Researcher: The target is a DUF4351 domain-containing protein from Clostridia, with the sequence: MFAIGYKEGKQQGQELVAKTILALKEKMFNGDVPKIMDMMNIPQADRTFYLEEINKLEEKQDKQHKRRQ

The starting nanobody, numbered sequentially along its chain, is: QVQLQESGGGLVQAGSSLRLACAATGSIDHIIVMGWYRQAPGKQRGMVAIILFNGKAKYADSVKGRFTISRDNAKNTVYLQMNSLKPEDTATYYCHAIIALRRGGEDVVDDYWGQGTQVTVSS

Predicted structure:
Amino acid sequence: MFAIGYKEGKQQGQELVAKTILALKEKMFNGDVPKIMDMMNIPQADRTFYLEEINKLEEKQDKQHKRRQ
Amino acid sequence: QVQLQESGGGLVQAGSSLRLACAATGSIDHIIVMGWYRQAPGKQRGMVAIILFNGKAKYADSVKGRFTISRDNAKNTVYLQMNSLKPEDTATYYCHAIIALRRGGEDVVDDYWGQGTQVTVSS
Repeated sequence: MFAIGYKEGKQQGQELVAKTILALKEKMFNGDVPKIMDMMNIPQADRTFYLEEINKLEEKQDKQHKRRQ
Repeated sequence: QVQLQESGGGLVQAGSSLRLACAATGSIDHIIVMGWYRQAPGKQRGMVAIILFNGKAKYADSVKGRFTISRDNAKNTVYLQMNSLKPEDTATYYCHAIIALRRGGEDVVDDYWGQGTQVTVSS
């Protein structure tokens, strides 16, 4: 649950949550997004929203990195 | 911008204990995960223990029951208590963190590695 994370760290917005899920997907847990969301206590009602957000971030990131490199 | 400073490694006999520390410094907005990986010569670097922002920890099977990860949020520091050390635990131990930085009104999330600290366990 995001509120529990706030008690143990600084408050995060939806953008930071999405970037956090994406970073964990890319770096840890064998890319297991459902497990990442479970560990972060993401409510089921919000999971479709965050799945869409991380897909958008991946597409934007891929295009930007290829153009910069 | 972000530095990870490890300490606490050394040469010990089997059955001994060691405590590693890793302090994160710099322009840090949020620490998302911190933990320890290890690499022995000729082997791939592998996860040992990690702790997430919400306090949940995960361990490699080979260290469960012997190693304990903990954190001090006020100091941005993670500790690894290593008990009942075995020669198989001999490795370079690397601190790893995923950290959010606030830059230009945006959060930038990336991972960072320490330089490593040697743990050598003799029989």

Modeller: All structures and binding effects here are predicted by computation, not measured.

Researcher: The first mutant combines I28L, E106T and D111N. Binder I28 has no steady contact, E106 sits near the like-charged target E15, and D111 forms a salt bridge with target K27. Hypothetically, is binding worse or better?

Modeller: Far worse, with no reliable pose predicted, so the starting design remains the baseline. Asparagine cannot keep the salt bridge, which may matter, but three substitutions share the blame.

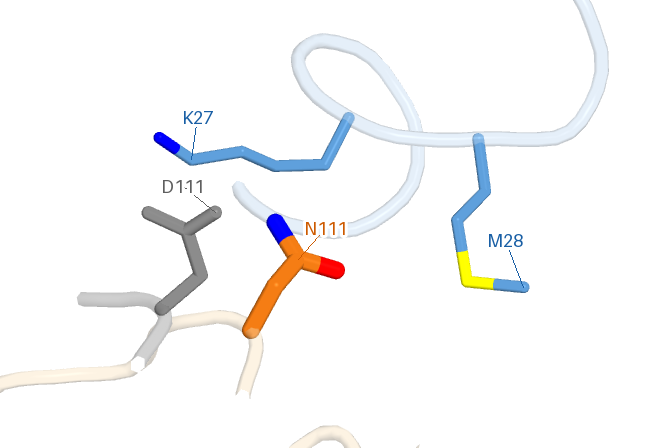
D111N beside target K27 and M28, with the old side chain gray, the new one orange and target residues blue. These views use one predicted model apiece and draw its polar contacts as dashes; only those that persist from model to model count as bonds in the text.

Researcher: Binder I32 rests on target T20 and L24, and F53 on target M40. What's the likely effect of I32L with F53M?

Modeller: Likely a loss in binding. L32 trades target L24 for L16, and M53 leaves M40 for L16. A flexible methionine may fill the ring's place poorly, though neither substitution is tested alone.

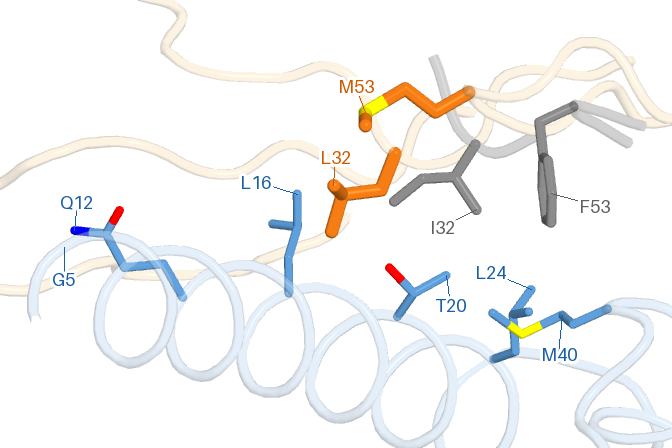
I32L and F53M near target L16, T20, L24 and M40.

Researcher: Binder I28 lacks a steady partner, while N54 hydrogen-bonds to the backbone of target M39. Following I28Q and N54L, how does the mutant compare with the baseline?

Modeller: It is predicted to bind worse. Q28 finds no partner either, and L54 only grazes target E8. Leucine's side chain cannot hydrogen-bond, which probably accounts for some of the loss.

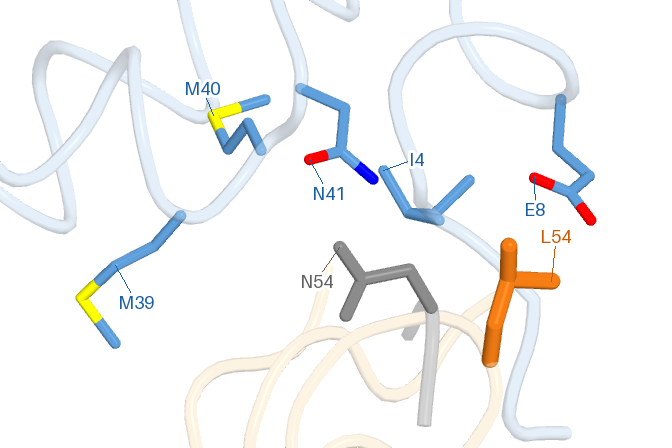
N54L with target E8, M39 and M40.

Researcher: Binder A57 makes no steady contact, and I98 in CDR3 lies against target K27 and M28. Do A57I and I98F make the nanobody stickier?

Modeller: Yes, stickier in the prediction, and this becomes the baseline. F98 covers target A23, L24, K27 and M28, and the pose shifts, bringing binder K56 to target D38 and M39. The broad ring plausibly suits this largely nonpolar helix face, although I57, still without contacts, could help indirectly.

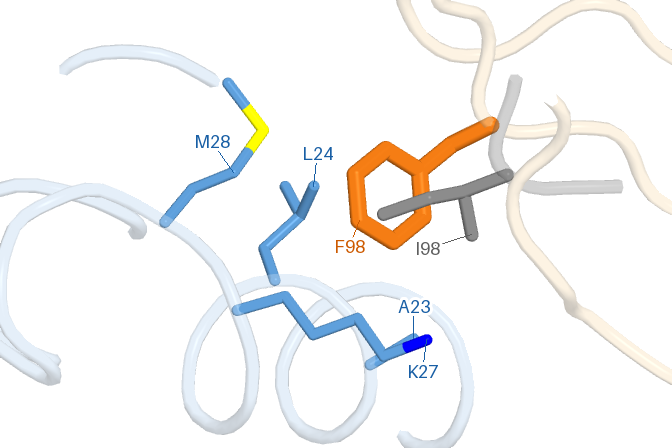
I98F against target A23, L24, K27 and M28.

Researcher: Binder L52 touches target M39, and N54 bonds to its backbone. D107 touches target L16 and makes a backbone hydrogen bond with K19. Would L52I, N54S and D107R hypothetically weaken or strengthen binding?

Modeller: Neither, as modelled, so the baseline stays. All those contacts survive, which may explain the tie. S54 also reaches target M40, and R107 adds a salt bridge with target E8, for no net gain.

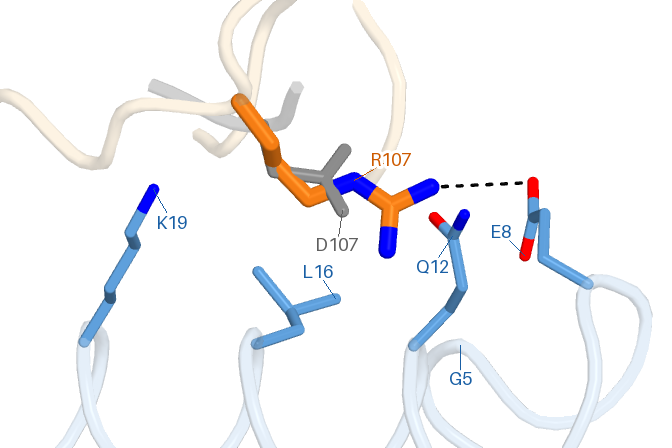
D107R near target E8, L16 and K19.

Researcher: Binder H30 lies on target F2 and L16, R102 grazes Q12, and D107 meets L16 and K19. What should we expect from H30L, R102E and D107S?

Modeller: Likely a large loss in binding. L30 and E102 have no steady contacts, and S107 keeps only the backbone bond to target K19. Uncovering target F2 and L16 is a plausible cost.

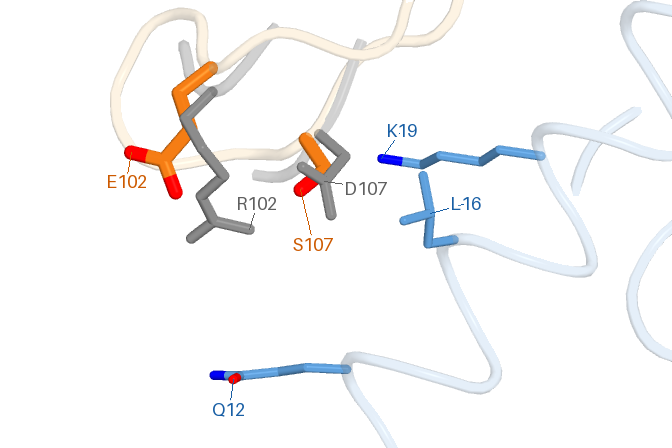
D107S and R102E near target Q12, L16 and K19.

Researcher: Binder I32 touches target T20, F98 spans its four helix residues, and V109 rests on target K19 and A23. How does a mutant with I32L, F98L and V109Q compare?

Modeller: Its predicted binding is worse than the baseline's. L32 keeps target T20, but L98 covers only L24 and K27, and Q109 hydrogen-bonds to Q61 instead. The pose shifts, costing binder N54 its hydrogen bond. Thinner nonpolar coverage of the helix may be responsible.

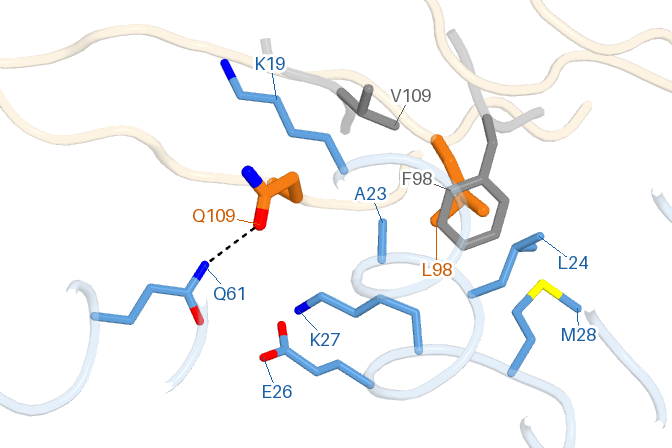
F98L and V109Q with target K19, A23, L24, K27 and Q61.

Researcher: Take N54L, F98Y and D107V, at the binder positions meeting target M39, the patch around L24, and L16 and K19, respectively. Is that stickier?

Modeller: No, it is predicted to be far less sticky, and no dependable pose emerges. Leucine again removes a hydrogen-bonding side chain, and tyrosine's hydroxyl may suit the nonpolar patch badly, but these effects cannot be separated.

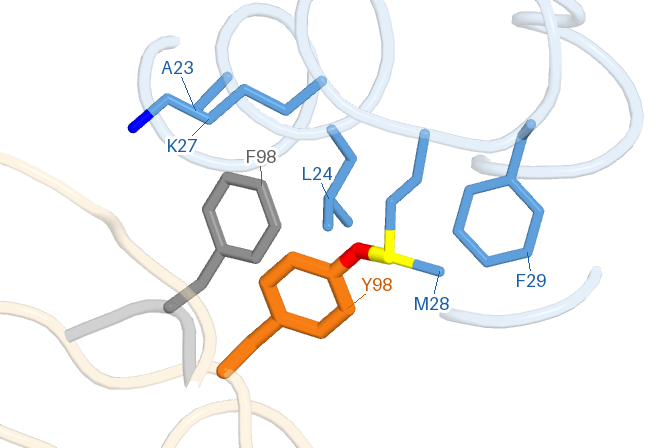
F98Y near target A23, L24, K27 and M28.

Researcher: Binder F53 sits on target M40, and D107 by target L16 and K19. Hypothetically, do F53V and D107E hurt or help?

Modeller: They hurt predicted binding greatly. E107 preserves the aspartate's contacts, whereas V53 leaves target M40 for M1, and binder I50 loses target M28. That suggests valine is too small to replace the ring.

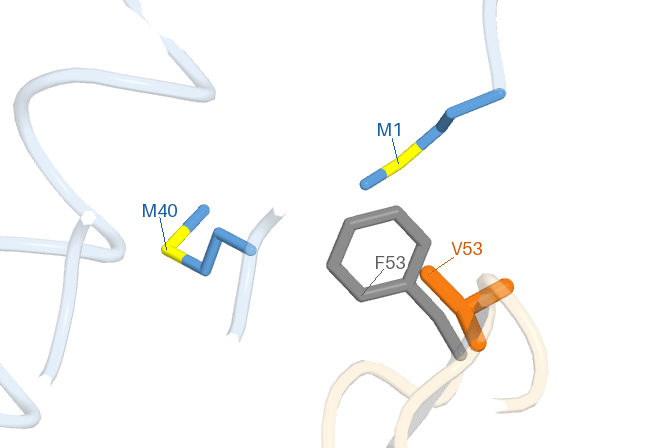
F53V with target M1 and M40.

Researcher: Binder H30 contacts target F2 and L16, V33 contacts L24, and I50 contacts M28 and F29. What's the likely result of H30T, V33F and I50Y?

Modeller: Likely weaker binding. T30 touches and hydrogen-bonds to target A3, F33 moves to M28, and Y50 meets F29 and M39. Two added rings may fit this patch less well, or the histidine's contacts may be missed.

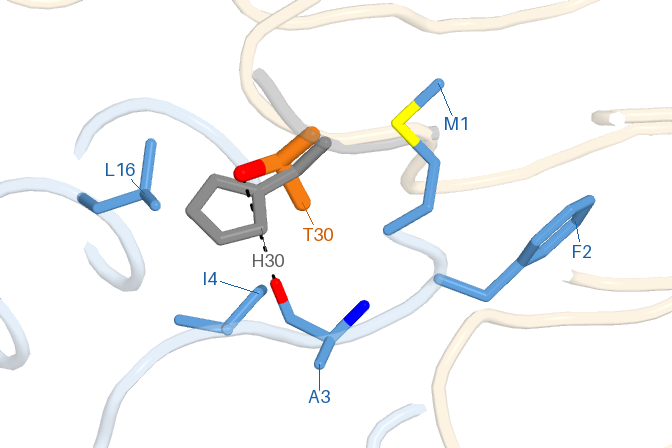
H30T near target F2, A3 and L16.

Researcher: Binder R102 skims target Q12, while E106 is near target E15 and salt-bridged to K19. After R102F and E106R, where does the mutant stand against the baseline?

Modeller: It is expected to bind far worse. F102 finds no steady partner, R106 only brushes target E15, and binder H30 loses target L16. Reversing the charge at 106 relieves a repulsion but sacrifices the salt bridge, perhaps a poor trade.

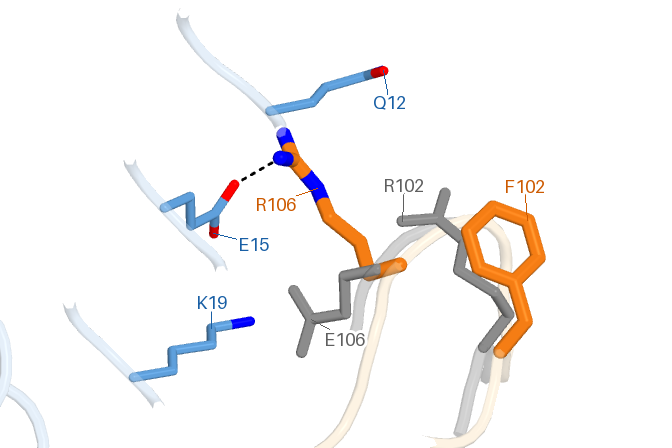
E106R and R102F near target Q12, E15 and K19.

Researcher: Binder H30 meets target F2 and L16, I32 meets T20, and D110 grazes K27. Do H30I, I32L and D110T make it stickier?

Modeller: No, much less sticky in the model. L32 retains target T20, but I30 reaches only A3, T110 has no steady contact, and binder V109 loses target A23. Every histidine replacement so far gives up target F2 and L16, which may contribute.

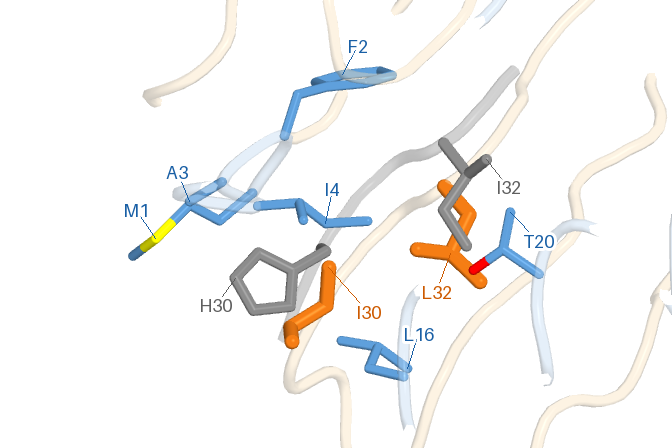
H30I and I32L with target F2, A3, L16 and T20.

Researcher: Binder V33 touches target L24, F53 touches M40, and R102 skims Q12. Would V33F, F53E and R102E hypothetically bind worse or better?

Modeller: Far worse, by prediction. F33 reaches target L24 and M28, but E102 has no steady partner, and E53 abandons M40, merely brushing target F2 through G5. A carboxylate probably makes a poor substitute for a ring against methionine.

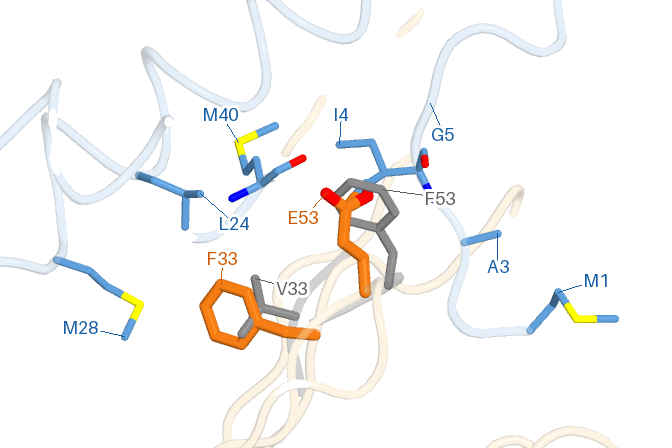
F53E and V33F near target I4, L24, M28 and M40.

Researcher: Binder L52 touches target M39, K58 sits near the like-charged target K35, and I99 has no steady contact. What's the likely effect of L52F, K58D and I99V?

Modeller: Likely a gain in binding, and all three enter the baseline. F52 reaches target L24, F29, M39 and M40, while D58 forms a salt bridge with K35. V99 still has no partner. Fuller hydrophobic packing and a repulsion turned into attraction could both contribute.

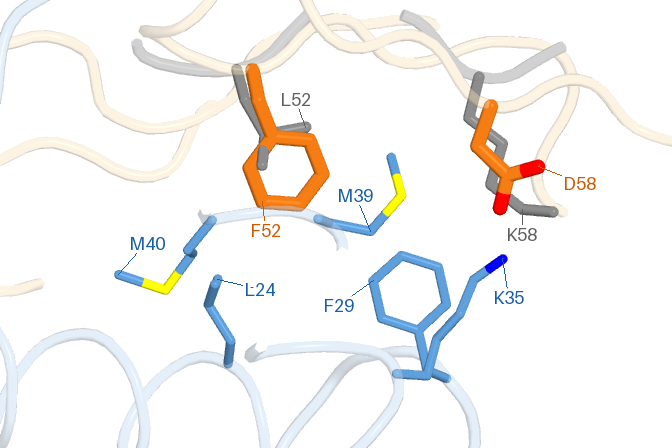
L52F and K58D with target L24, F29, K35, M39 and M40.

Researcher: Binder I31 lies on target M1 and F2 and pairs backbones with M1. F52 sits in its hydrophobic cluster, and A100 grazes target L16. How do I31R, F52Y and A100L compare with the baseline?

Modeller: The mutant is predicted to bind far worse, with no trustworthy pose. A charge or hydroxyl among nonpolar neighbours could be costly, as could extra bulk at 100, but the cause is unresolved.

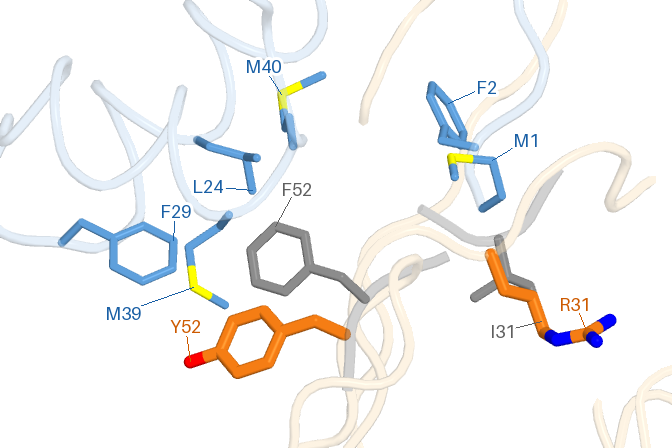
F52Y and I31R near target M1, F2, L24, F29, M39 and M40.

Researcher: In CDR1, I28 rests on target M1, D29 grazes it, and I32 touches target T20. Are we stickier with I28S, D29F and I32L?

Modeller: Yes, predicted stickier, making this the baseline. S28 loses its contact, F29 only skims target M1, and L32 adds I4 to T20. Elsewhere, binder V33 gains target L24 and A100 gains L16. I32L also appears in three weaker mutants, so any benefit may depend on its surroundings, and the contacts don't fully explain the gain.

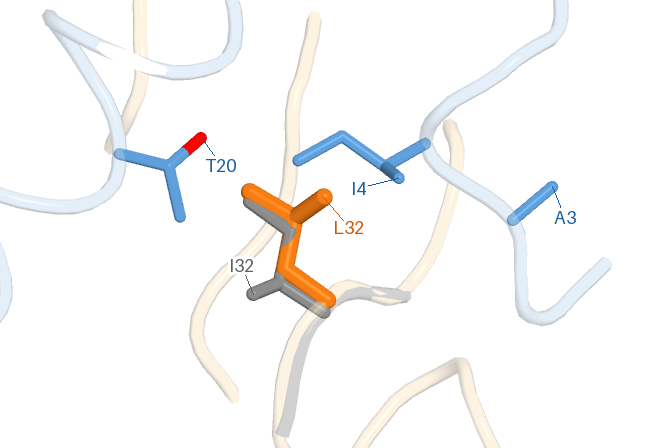
I32L with target A3, I4 and T20.

Researcher: Binder N54 bonds to the backbone of target M39, and R102 sits near the like-charged target K7. Hypothetically, are N54S and R102K worse or better?

Modeller: Neither, in the prediction, so the baseline stands. S54 again keeps the hydrogen bond and touches target M40, suggesting a small polar side chain suffices. K102 has no steady contact, and binder I31 loses its backbone bonds to the target.

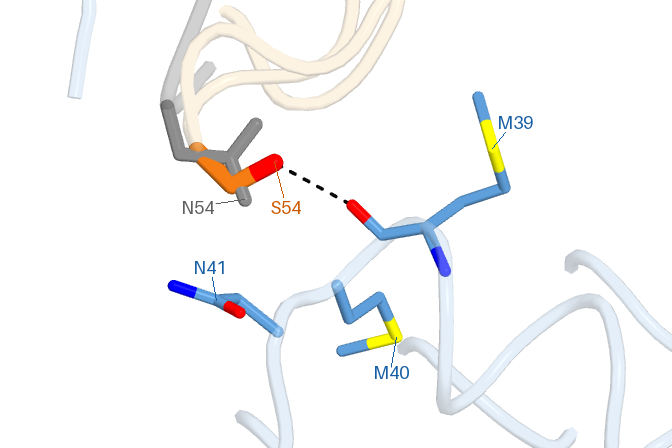
N54S beside target M39, M40 and N41.

Researcher: Which design is best overall?

Modeller: The one carrying I28S, D29F, I32L, L52F, A57I, K58D, I98F and I99V. It has a confidently modelled interface and is predicted to bind far better than the start: QVQLQESGGGLVQAGSSLRLACAATGSSFHILVMGWYRQAPGKQRGMVAIIFFNGKIDYADSVKGRFTISRDNAKNTVYLQMNSLKPEDTATYYCHAFVALRRGGEDVVDDYWGQGTQVTVSS

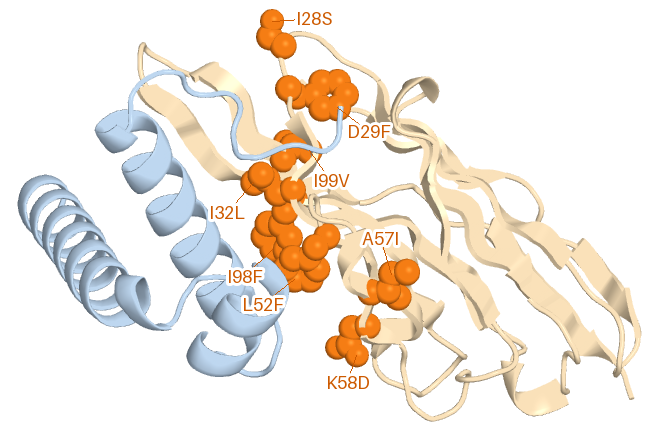
The final complex, with the target pale blue, the binder pale orange and side chains that differ from the start as orange spheres.

Researcher: What does this target want from a binder?

Modeller: The predictions favor phenylalanines on its nonpolar surface: binder F98 against target A23, L24, K27 and M28, F52 against L24, F29, M39 and M40, and F53 against A3, I4 and M40. Binder V33, I50 and V109 add nonpolar packing around them. In CDR1, H30, I31 and L32 hold the target's N-terminal loop, with I31 pairing backbone to backbone.

Around that core, they favor asparagine or serine at binder 54 to bond with the backbone of target M39, and acidic D107 and D111 opposite target K7 and K27. Aspartate at binder 58 may help, though its salt bridge is absent from the final model.

Mutants fare worse in the predictions when they replace binder F53 or H30, put tyrosine at 52 or 98, phenylalanine at 33, or leucine at 54. These substitutions always come with others, so each is a caution rather than a proven cause.